Nanobody design against Cx9C motif-containing protein 4

The target is the mitochondrial Cx9C motif-containing protein 4 from Trichosporonaceae, possibly a single domain of it.

Target sequence: MSTQACQAEACAIQACLDRNGYNEAKCQSAVRKLYECCADMYARADAAGKSAEEAKSPSCPFPAIVQRKLKQFEREGV

Starting nanobody, numbered sequentially along the chain: QVQLVESGGGLVQPGGSLRLSCAASGFLISLYGVSWVRQAPGEGFEWVSSIGSSGRTQDGDSAKGRFTTSRDDAKNTLYLQMSNLQPEDTGVYYCATLLFDRDDGYSISWGQGTQVTVSS

Modelled complex:
Amino acid sequence: MSTQACQAEACAIQACLDRNGYNEAKCQSAVRKLYECCADMYARADAAGKSAEEAKSPSCPFPAIVQRKLKQFEREGV
Amino acid sequence: QVQLVESGGGLVQPGGSLRLSCAASGFLISLYGVSWVRQAPGEGFEWVSSIGSSGRTQDGDSAKGRFTTSRDDAKNTLYLQMSNLQPEDTGVYYCATLLFDRDDGYSISWGQGTQVTVSS
Repeated sequence: MSTQACQAEACAIQACLDRNGYNEAKCQSAVRKLYECCADMYARADAAGKSAEEAKSPSCPFPAIVQRKLKQFEREGV
Repeated sequence: QVQLVESGGGLVQPGGSLRLSCAASGFLISLYGVSWVRQAPGEGFEWVSSIGSSGRTQDGDSAKGRFTTSRDDAKNTLYLQMSNLQPEDTGVYYCATLLFDRDDGYSISWGQGTQVTVSS
């Protein structure tokens, strides 16, 4: 079975929560890394002539959502 | 709408046992990792244990050897079997899951918690 895109980054969020007692504030950089991975996935698909639907991953929201979340992290200094 | 509802807490004496339940709705518990997390009064959250989509469990230091995490996929329910309870296990026990939504992205869904009190 192939590994789905950005699954490692999703797993890293869970690991961070486990080790930090579910203190979300301590894990925001791991969350940002998930969305950065998702943005890279979509960018690579676009460069290869693939649609966002063809690039989909269960760990990644739609491209518009990814961009919105990344802008939010940038505004908050994460 | 995602909802988690814990139950099964209560007052027990040291050395006693309890089984906690976490009934899930709005998502399939078999498709997501779900965790037990607890909080003693005036303290932060402490991870107790997790069960992944594969059914594999991981236990925090406080749970090893005493607590067993399981799930019943047909009932969409997570369980925590607690044994040899001690006063330091007193607290509110929550279940929580990470959700990845195409429209909303990453989020954590929490239950309301169930109180466990271990006192002689």

All structures and binding outcomes described here come from computation, not experiment.

Mutant 1. R102Q replaces a CDR3 arginine that rests against the target's Lys56 and Phe62 and forms a backbone-to-backbone hydrogen bond with Phe62. Predicted binding is essentially unchanged, so the starting design remains the running best. Gln102 gives up Lys56 but keeps both interactions with Phe62. The positive charge appears dispensable, as fits a hydrogen bond made by the main chain.

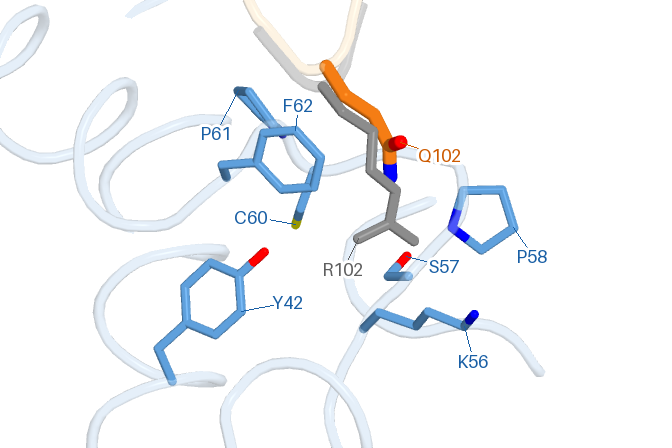
R102Q beside target Lys56, Pro61 and Phe62, with the old side chain in gray, the new one in orange and target residues in blue. Dashes in these pictures mark polar contacts in a single prediction; only those that persist from model to model count as bonds in the text.

Mutant 2. D103N changes the next CDR3 residue, an aspartate that also lies against target Phe62. The mutation is expected to enhance affinity, and this mutant becomes the running best. Asn103 keeps the contact, and the binder's Tyr106 gains packing with target Tyr35. Asparagine is nearly the same shape as aspartate, so the likely benefit is the removal of a charge that is costly to shield from water beside an aromatic ring.

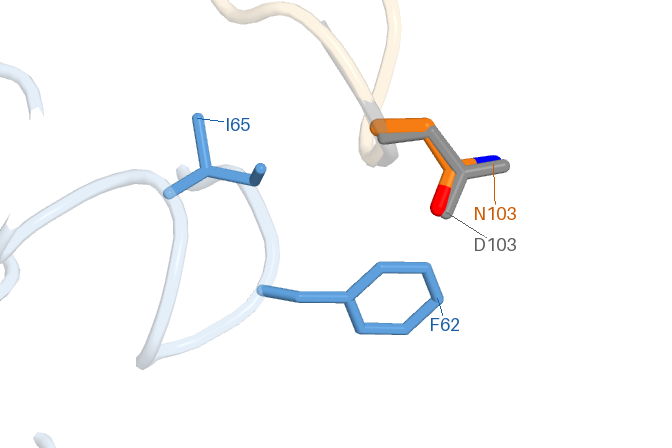
D103N with target Phe62 and Ile65.

Mutant 3. D104L and I108E both fall in CDR3. Asp104 only grazes target Tyr35, Ile65, Arg68 and Lys69, while Ile108 sits against Leu17, Tyr22 and Glu24. The pair is predicted to bind far worse and is dropped. No reliable bound structure emerges. A glutamate at 108 would put negative charge beside a hydrophobic patch and the target's own Glu24, which is a plausible cause, although the loss of Asp104 may also matter.

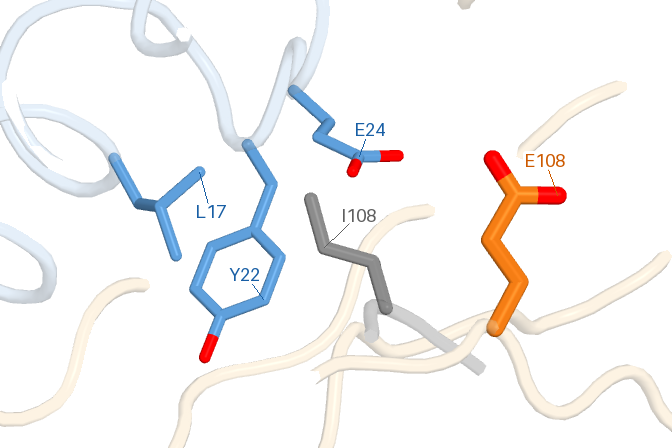
I108E with target Leu17, Tyr22 and Glu24.

Mutant 4. L98D alters a CDR3 leucine that nestles against Ile13 and Leu17 on a target helix. Predicted binding is reduced, and mutant 2 stays the running best. Asp98 makes only faint contact with that helix, and the binder's Phe100 shifts from target Pro58, Cys60 and Pro61 toward Ala10 and Leu34. A short, charged side chain is probably a poor cover for this nonpolar surface.

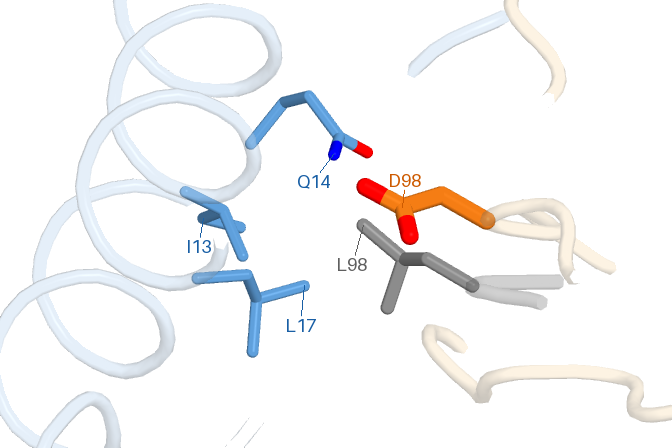
L98D with target Ile13, Gln14 and Leu17.

Mutant 5. F100G removes the CDR3 ring that lies along the target loop from Pro58 to Pro61. This is expected to reduce affinity sharply, and it is not kept. The complex can no longer be modelled with confidence. Phe100 likely serves as a hydrophobic anchor, and glycine both empties that space and makes CDR3 more flexible.

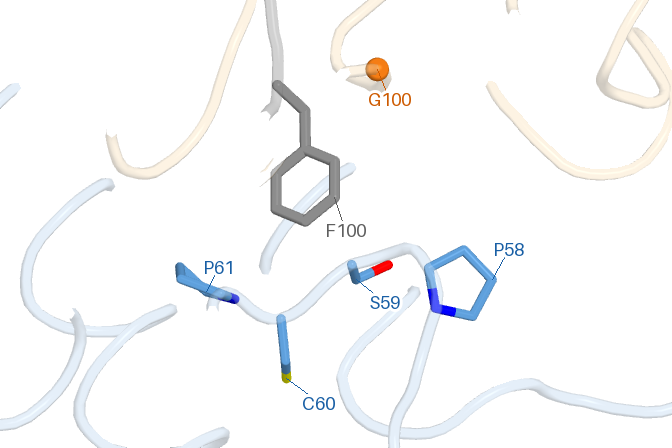
F100G with target Pro58, Ser59, Cys60 and Pro61.

Mutant 6. R102G returns to the arginine that contacts target Phe62 and hydrogen-bonds to its backbone. The mutant is predicted to bind worse, so Arg102 stays. Gly102 preserves the hydrogen bond, but neither it nor the binder's Asn103 now packs against Phe62. Since glutamine is tolerated, the position seems to need a side chain that reaches Phe62 or steadies the loop, whatever its charge.

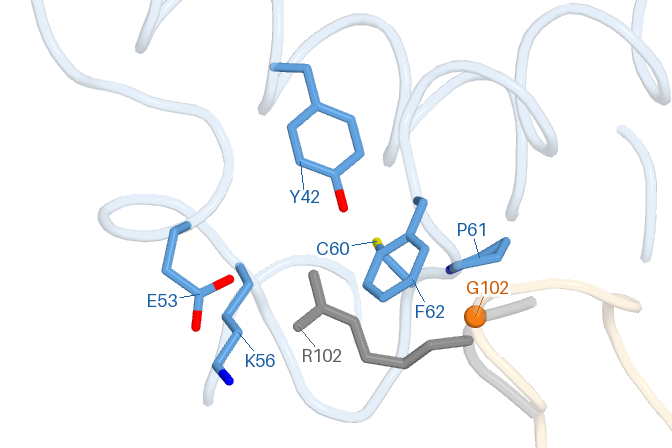
R102G with target residues including Lys56, Pro61 and Phe62.

Mutant 7. N103G strips the side chain from the asparagine that leans on target Phe62. Predicted binding is greatly reduced, and the running best is retained. Gly103 hardly reaches Phe62 or Ile65. The binder's Phe100 also leaves target Cys60 and Pro61, and its Tyr106 loses a hydrogen bond to the Ser59 backbone. These wider changes suggest that residue 103 helps hold CDR3 against the target loop.

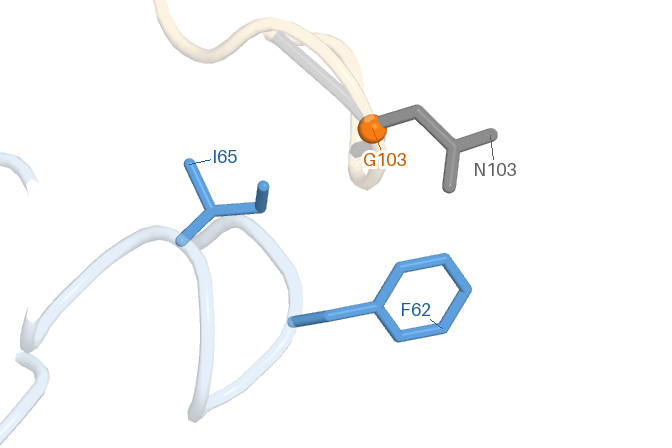
N103G with target Phe62 and Ile65.

Mutant 8. G33Y, R102Q and Y106P are made together. Gly33, in CDR1, has no stable target contact, and Arg102 engages target Phe62. Tyr106, in CDR3, touches target Ile13, Leu34, Tyr35 and Ser59, with hydrogen bonds to the last two. Predicted binding is improved, and all three mutations enter the running best. Tyr33 lies against target Gln14 and hydrogen-bonds to Asp18, while Gln102 maintains the Phe62 interactions. Pro106 gives up the hydrogen bonds but still meets Ile13, Leu34 and Tyr35. R102Q is neutral alone in the starting design, so the gain may come from the new CDR1 contacts, a loop stiffened by proline, or both.

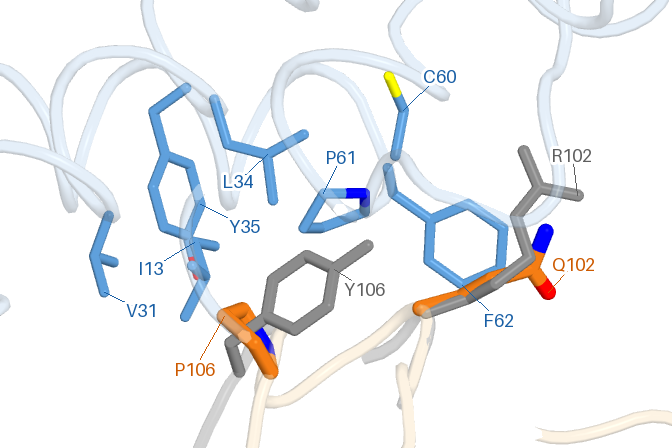
Y106P and R102Q with target residues including Ile13, Leu34, Tyr35 and Phe62.

Mutant 9. D104A shortens a CDR3 aspartate that now just brushes target Tyr35. The change is expected to reduce affinity and is discarded. Ala104 is equally peripheral, though the binder's Pro106 loses touch with target Ile13. The contacts at 104 do not explain the result, and an indirect effect on loop shape is possible.

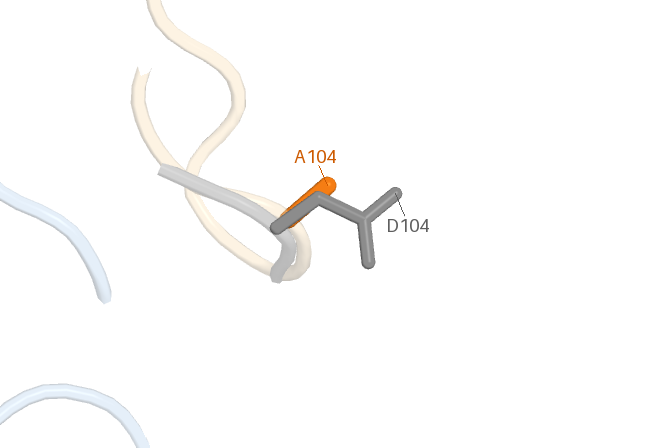
D104A, with no target residue near enough to be drawn.

Mutant 10. D101L, N103F and P106R change three CDR3 residues. Asp101 skims target Pro61, Asn103 touches Phe62, and Pro106 sits against Ile13, Leu34 and Tyr35. This combination is predicted to bind much worse, leaving mutant 8 as the running best. It yields no trustworthy binding pose. Arginine would bring a long, charged side chain to a largely nonpolar patch, and phenylalanine might crowd Phe62, but no single mutation can be blamed.

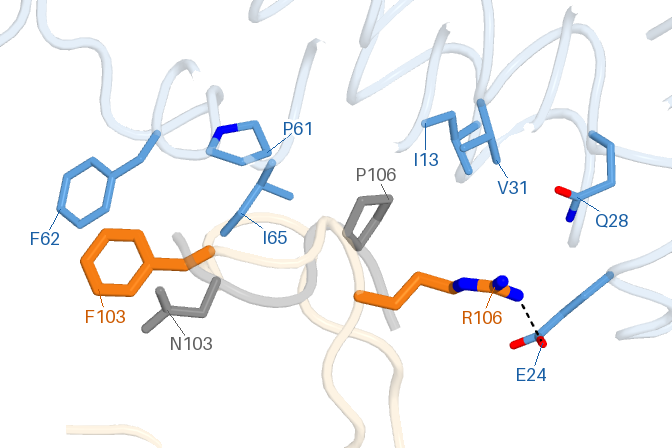
P106R and N103F with target residues including Ile13, Val31, Phe62 and Ile65.

Mutant 11. F100L and D101S alter neighbors in CDR3. Phe100 at this stage contacts target Ala10, Leu34 and Ser59, and Asp101 is at the fringe of Pro61. Predicted binding is strongly reduced, and neither mutation is kept. Leu100 retains Ala10 and Ser59 but not Leu34, while Ser101 remains marginal. The binder's Ser35 and Ser50 gain hydrogen bonds to target Asp18, evidently without compensating. Leucine may fill the site less well than the ring, though D101S could contribute.

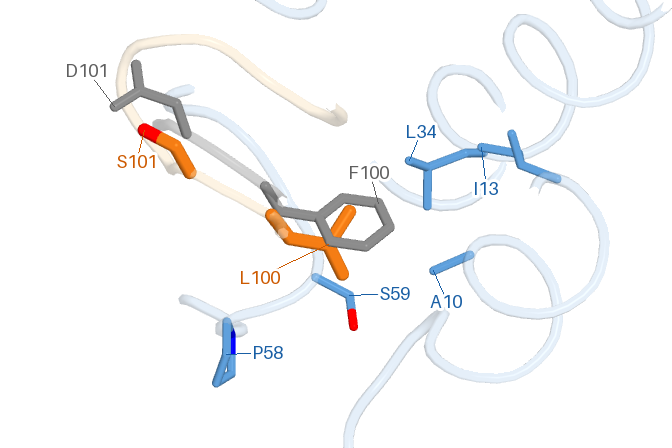
F100L and D101S with target residues including Ala10, Leu34 and Ser59.

Mutant 12. S50L and N103E replace a CDR2 serine that scarcely meets target Asp18 and the CDR3 asparagine beside Phe62. Together they are expected to reduce affinity considerably, so both are set aside. Leu50 adds no firm contact, Glu103 still touches Phe62, and the binder's Tyr33 loses its hydrogen bond to Asp18. A penalty for negative charge at 103 would agree with mutant 2, but leucine could also disturb the polar surroundings of Asp18.

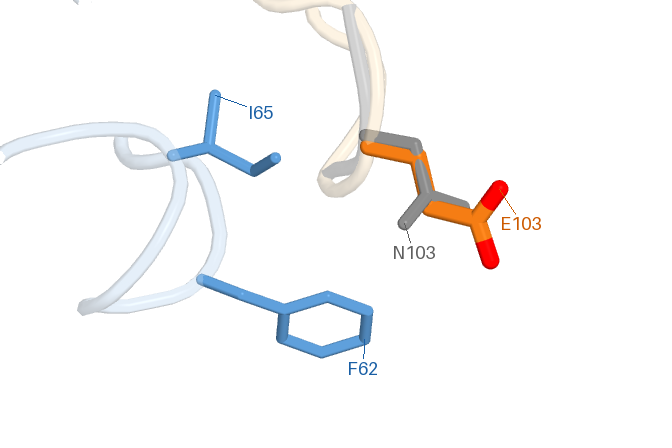
N103E with target Phe62 and Ile65.

Mutant 13. F100L and I108T change Phe100, which touches target Ala10, Leu34 and Ser59, and Ile108, which touches Leu17, Tyr22 and Glu24. The mutant is predicted to bind far worse, and the running best stands. Leu100 holds on to Ser59 alone. Thr108 keeps Tyr22 and hydrogen-bonds to Glu24 but loses Leu17. Thinner hydrophobic packing is a likely cause. F100L is shared with mutant 11, which casts suspicion on it without isolating its effect.

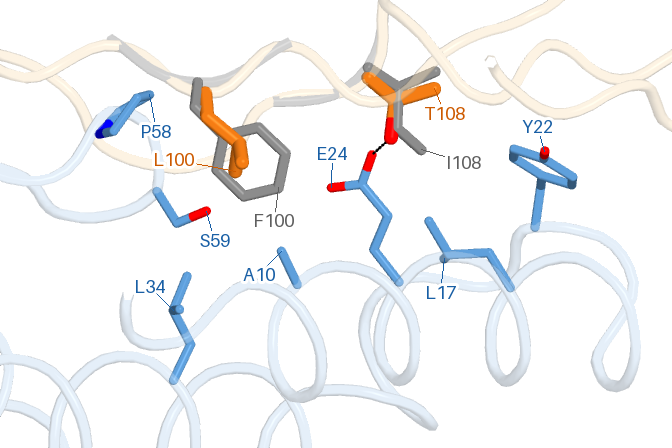
F100L and I108T with target residues including Leu17, Tyr22, Glu24, Leu34 and Ser59.

Mutant 14. F100I and I108V revisit the same positions, with Phe100 against target Ala10, Leu34 and Ser59, and Ile108 against Leu17, Tyr22 and Glu24. Predicted binding is improved, making this the running best. Ile100 settles along the target loop at Ser59, Cys60 and Pro61, and Val108 contacts only Tyr22. In CDR1, Leu31 gains a backbone hydrogen bond to target Gln7, and Ser35 trades its bond with Tyr22 for bonds with Gln14 and Asp18. Isoleucine branches closer to the backbone than leucine and may fit the loop better, while valine has threonine's shape without its polarity. Either or both could account for the contrast with mutant 13.

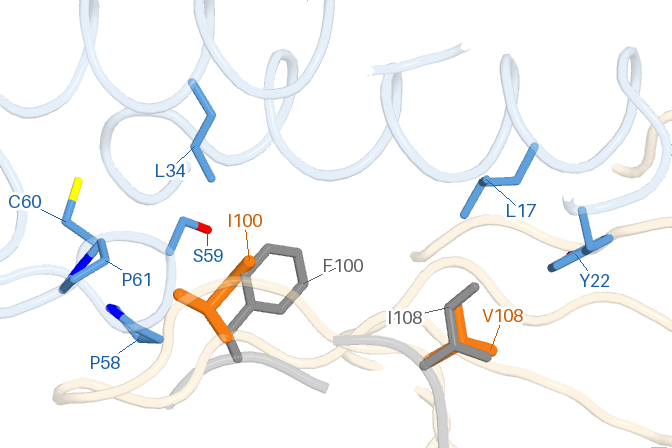
F100I and I108V with target residues including Tyr22, Ser59, Cys60 and Pro61.

Mutant 15. Y33S and S35T are both in CDR1. Tyr33 covers target Cys11 and Gln14 and hydrogen-bonds to Asp18, while Ser35 bonds to Gln14 and Asp18. A large drop in affinity is expected, and the pair is dropped. Ser33 touches only Gln14, and Thr35 engages Tyr22 instead. The binder also loses hydrogen bonds from Leu31 to target Gln7, Trp47 to Asp18, and Ala96 to Gln14. The polar network along this helix seems to unravel, through either mutation or both.

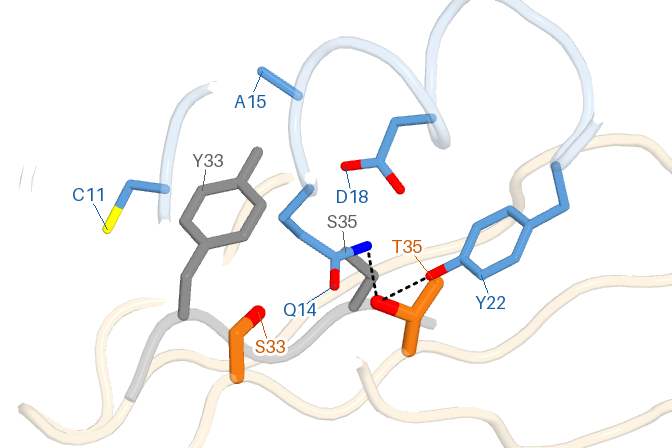
S35T and Y33S with target residues including Cys11, Gln14, Asp18 and Tyr22.

Mutant 16. D104E lengthens the CDR3 aspartate at the edge of target Tyr35. Predicted binding is about the same, so Asp104 is retained. Glu104 makes the same glancing contact. With alanine faring worse in mutant 9, this hints that an acidic or polar residue suits the position for reasons other than direct contact.

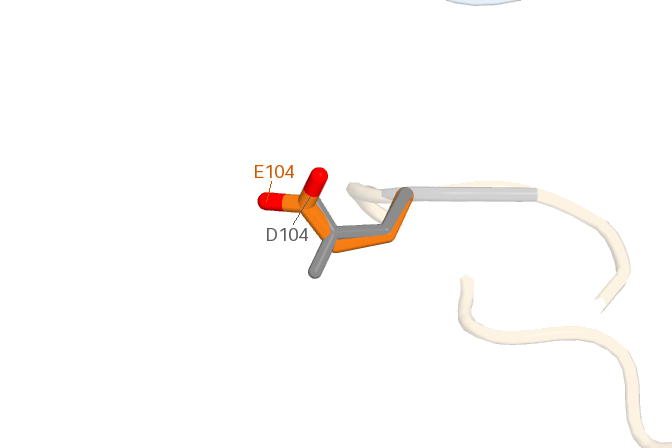
D104E, with no target residue close enough to appear.

The best design overall is mutant 14, which carries G33Y, F100I, R102Q, D103N, Y106P and I108V. It is predicted to bind far better than the starting nanobody, and its interface is modelled with confidence.

Final sequence: QVQLVESGGGLVQPGGSLRLSCAASGFLISLYYVSWVRQAPGEGFEWVSSIGSSGRTQDGDSAKGRFTTSRDDAKNTLYLQMSNLQPEDTGVYYCATLLIDQNDGPSVSWGQGTQVTVSS

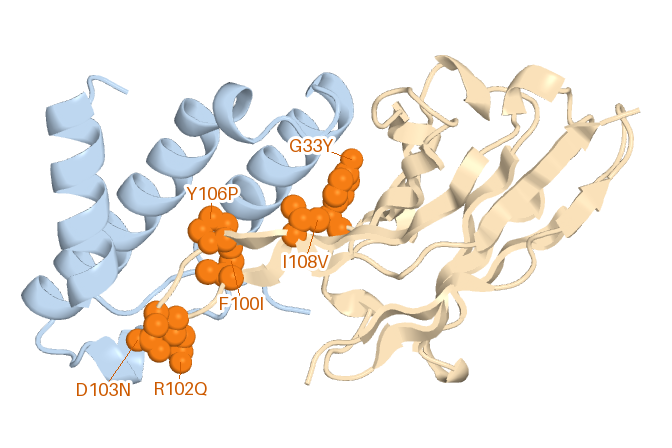
The final complex, with the target in pale blue, the binder in pale orange and side chains that differ from the start as orange spheres.

The predictions favor a binder that combines polar contacts on one target helix with close packing around it. Target Gln14 and Asp18 want hydrogen-bond partners, supplied by the binder's Tyr33, Ser35, Trp47 and Ser50 and the backbone of Ala96 and Leu98. Target Ile13, Tyr35 and Tyr22 suit nonpolar side chains: Leu98 at Ile13, Pro106 at Ile13 and Tyr35, and Val108 with framework Val37 and Trp110 at Tyr22. The target loop from Ser59 to Phe62 is best served by isoleucine or phenylalanine at binder position 100, glutamine or arginine at 102 with its backbone bond to Phe62, and neutral asparagine at 103.

The predictions argue against glycine at 100, 102 or 103, aspartate at 98 or 103, and alanine at 104, where an acidic residue does better. Leucine at 100, glutamate at 103, polar residues at 108, arginine at 106 and the Y33S and S35T pair also look unfavorable, though that evidence comes only from combined mutations.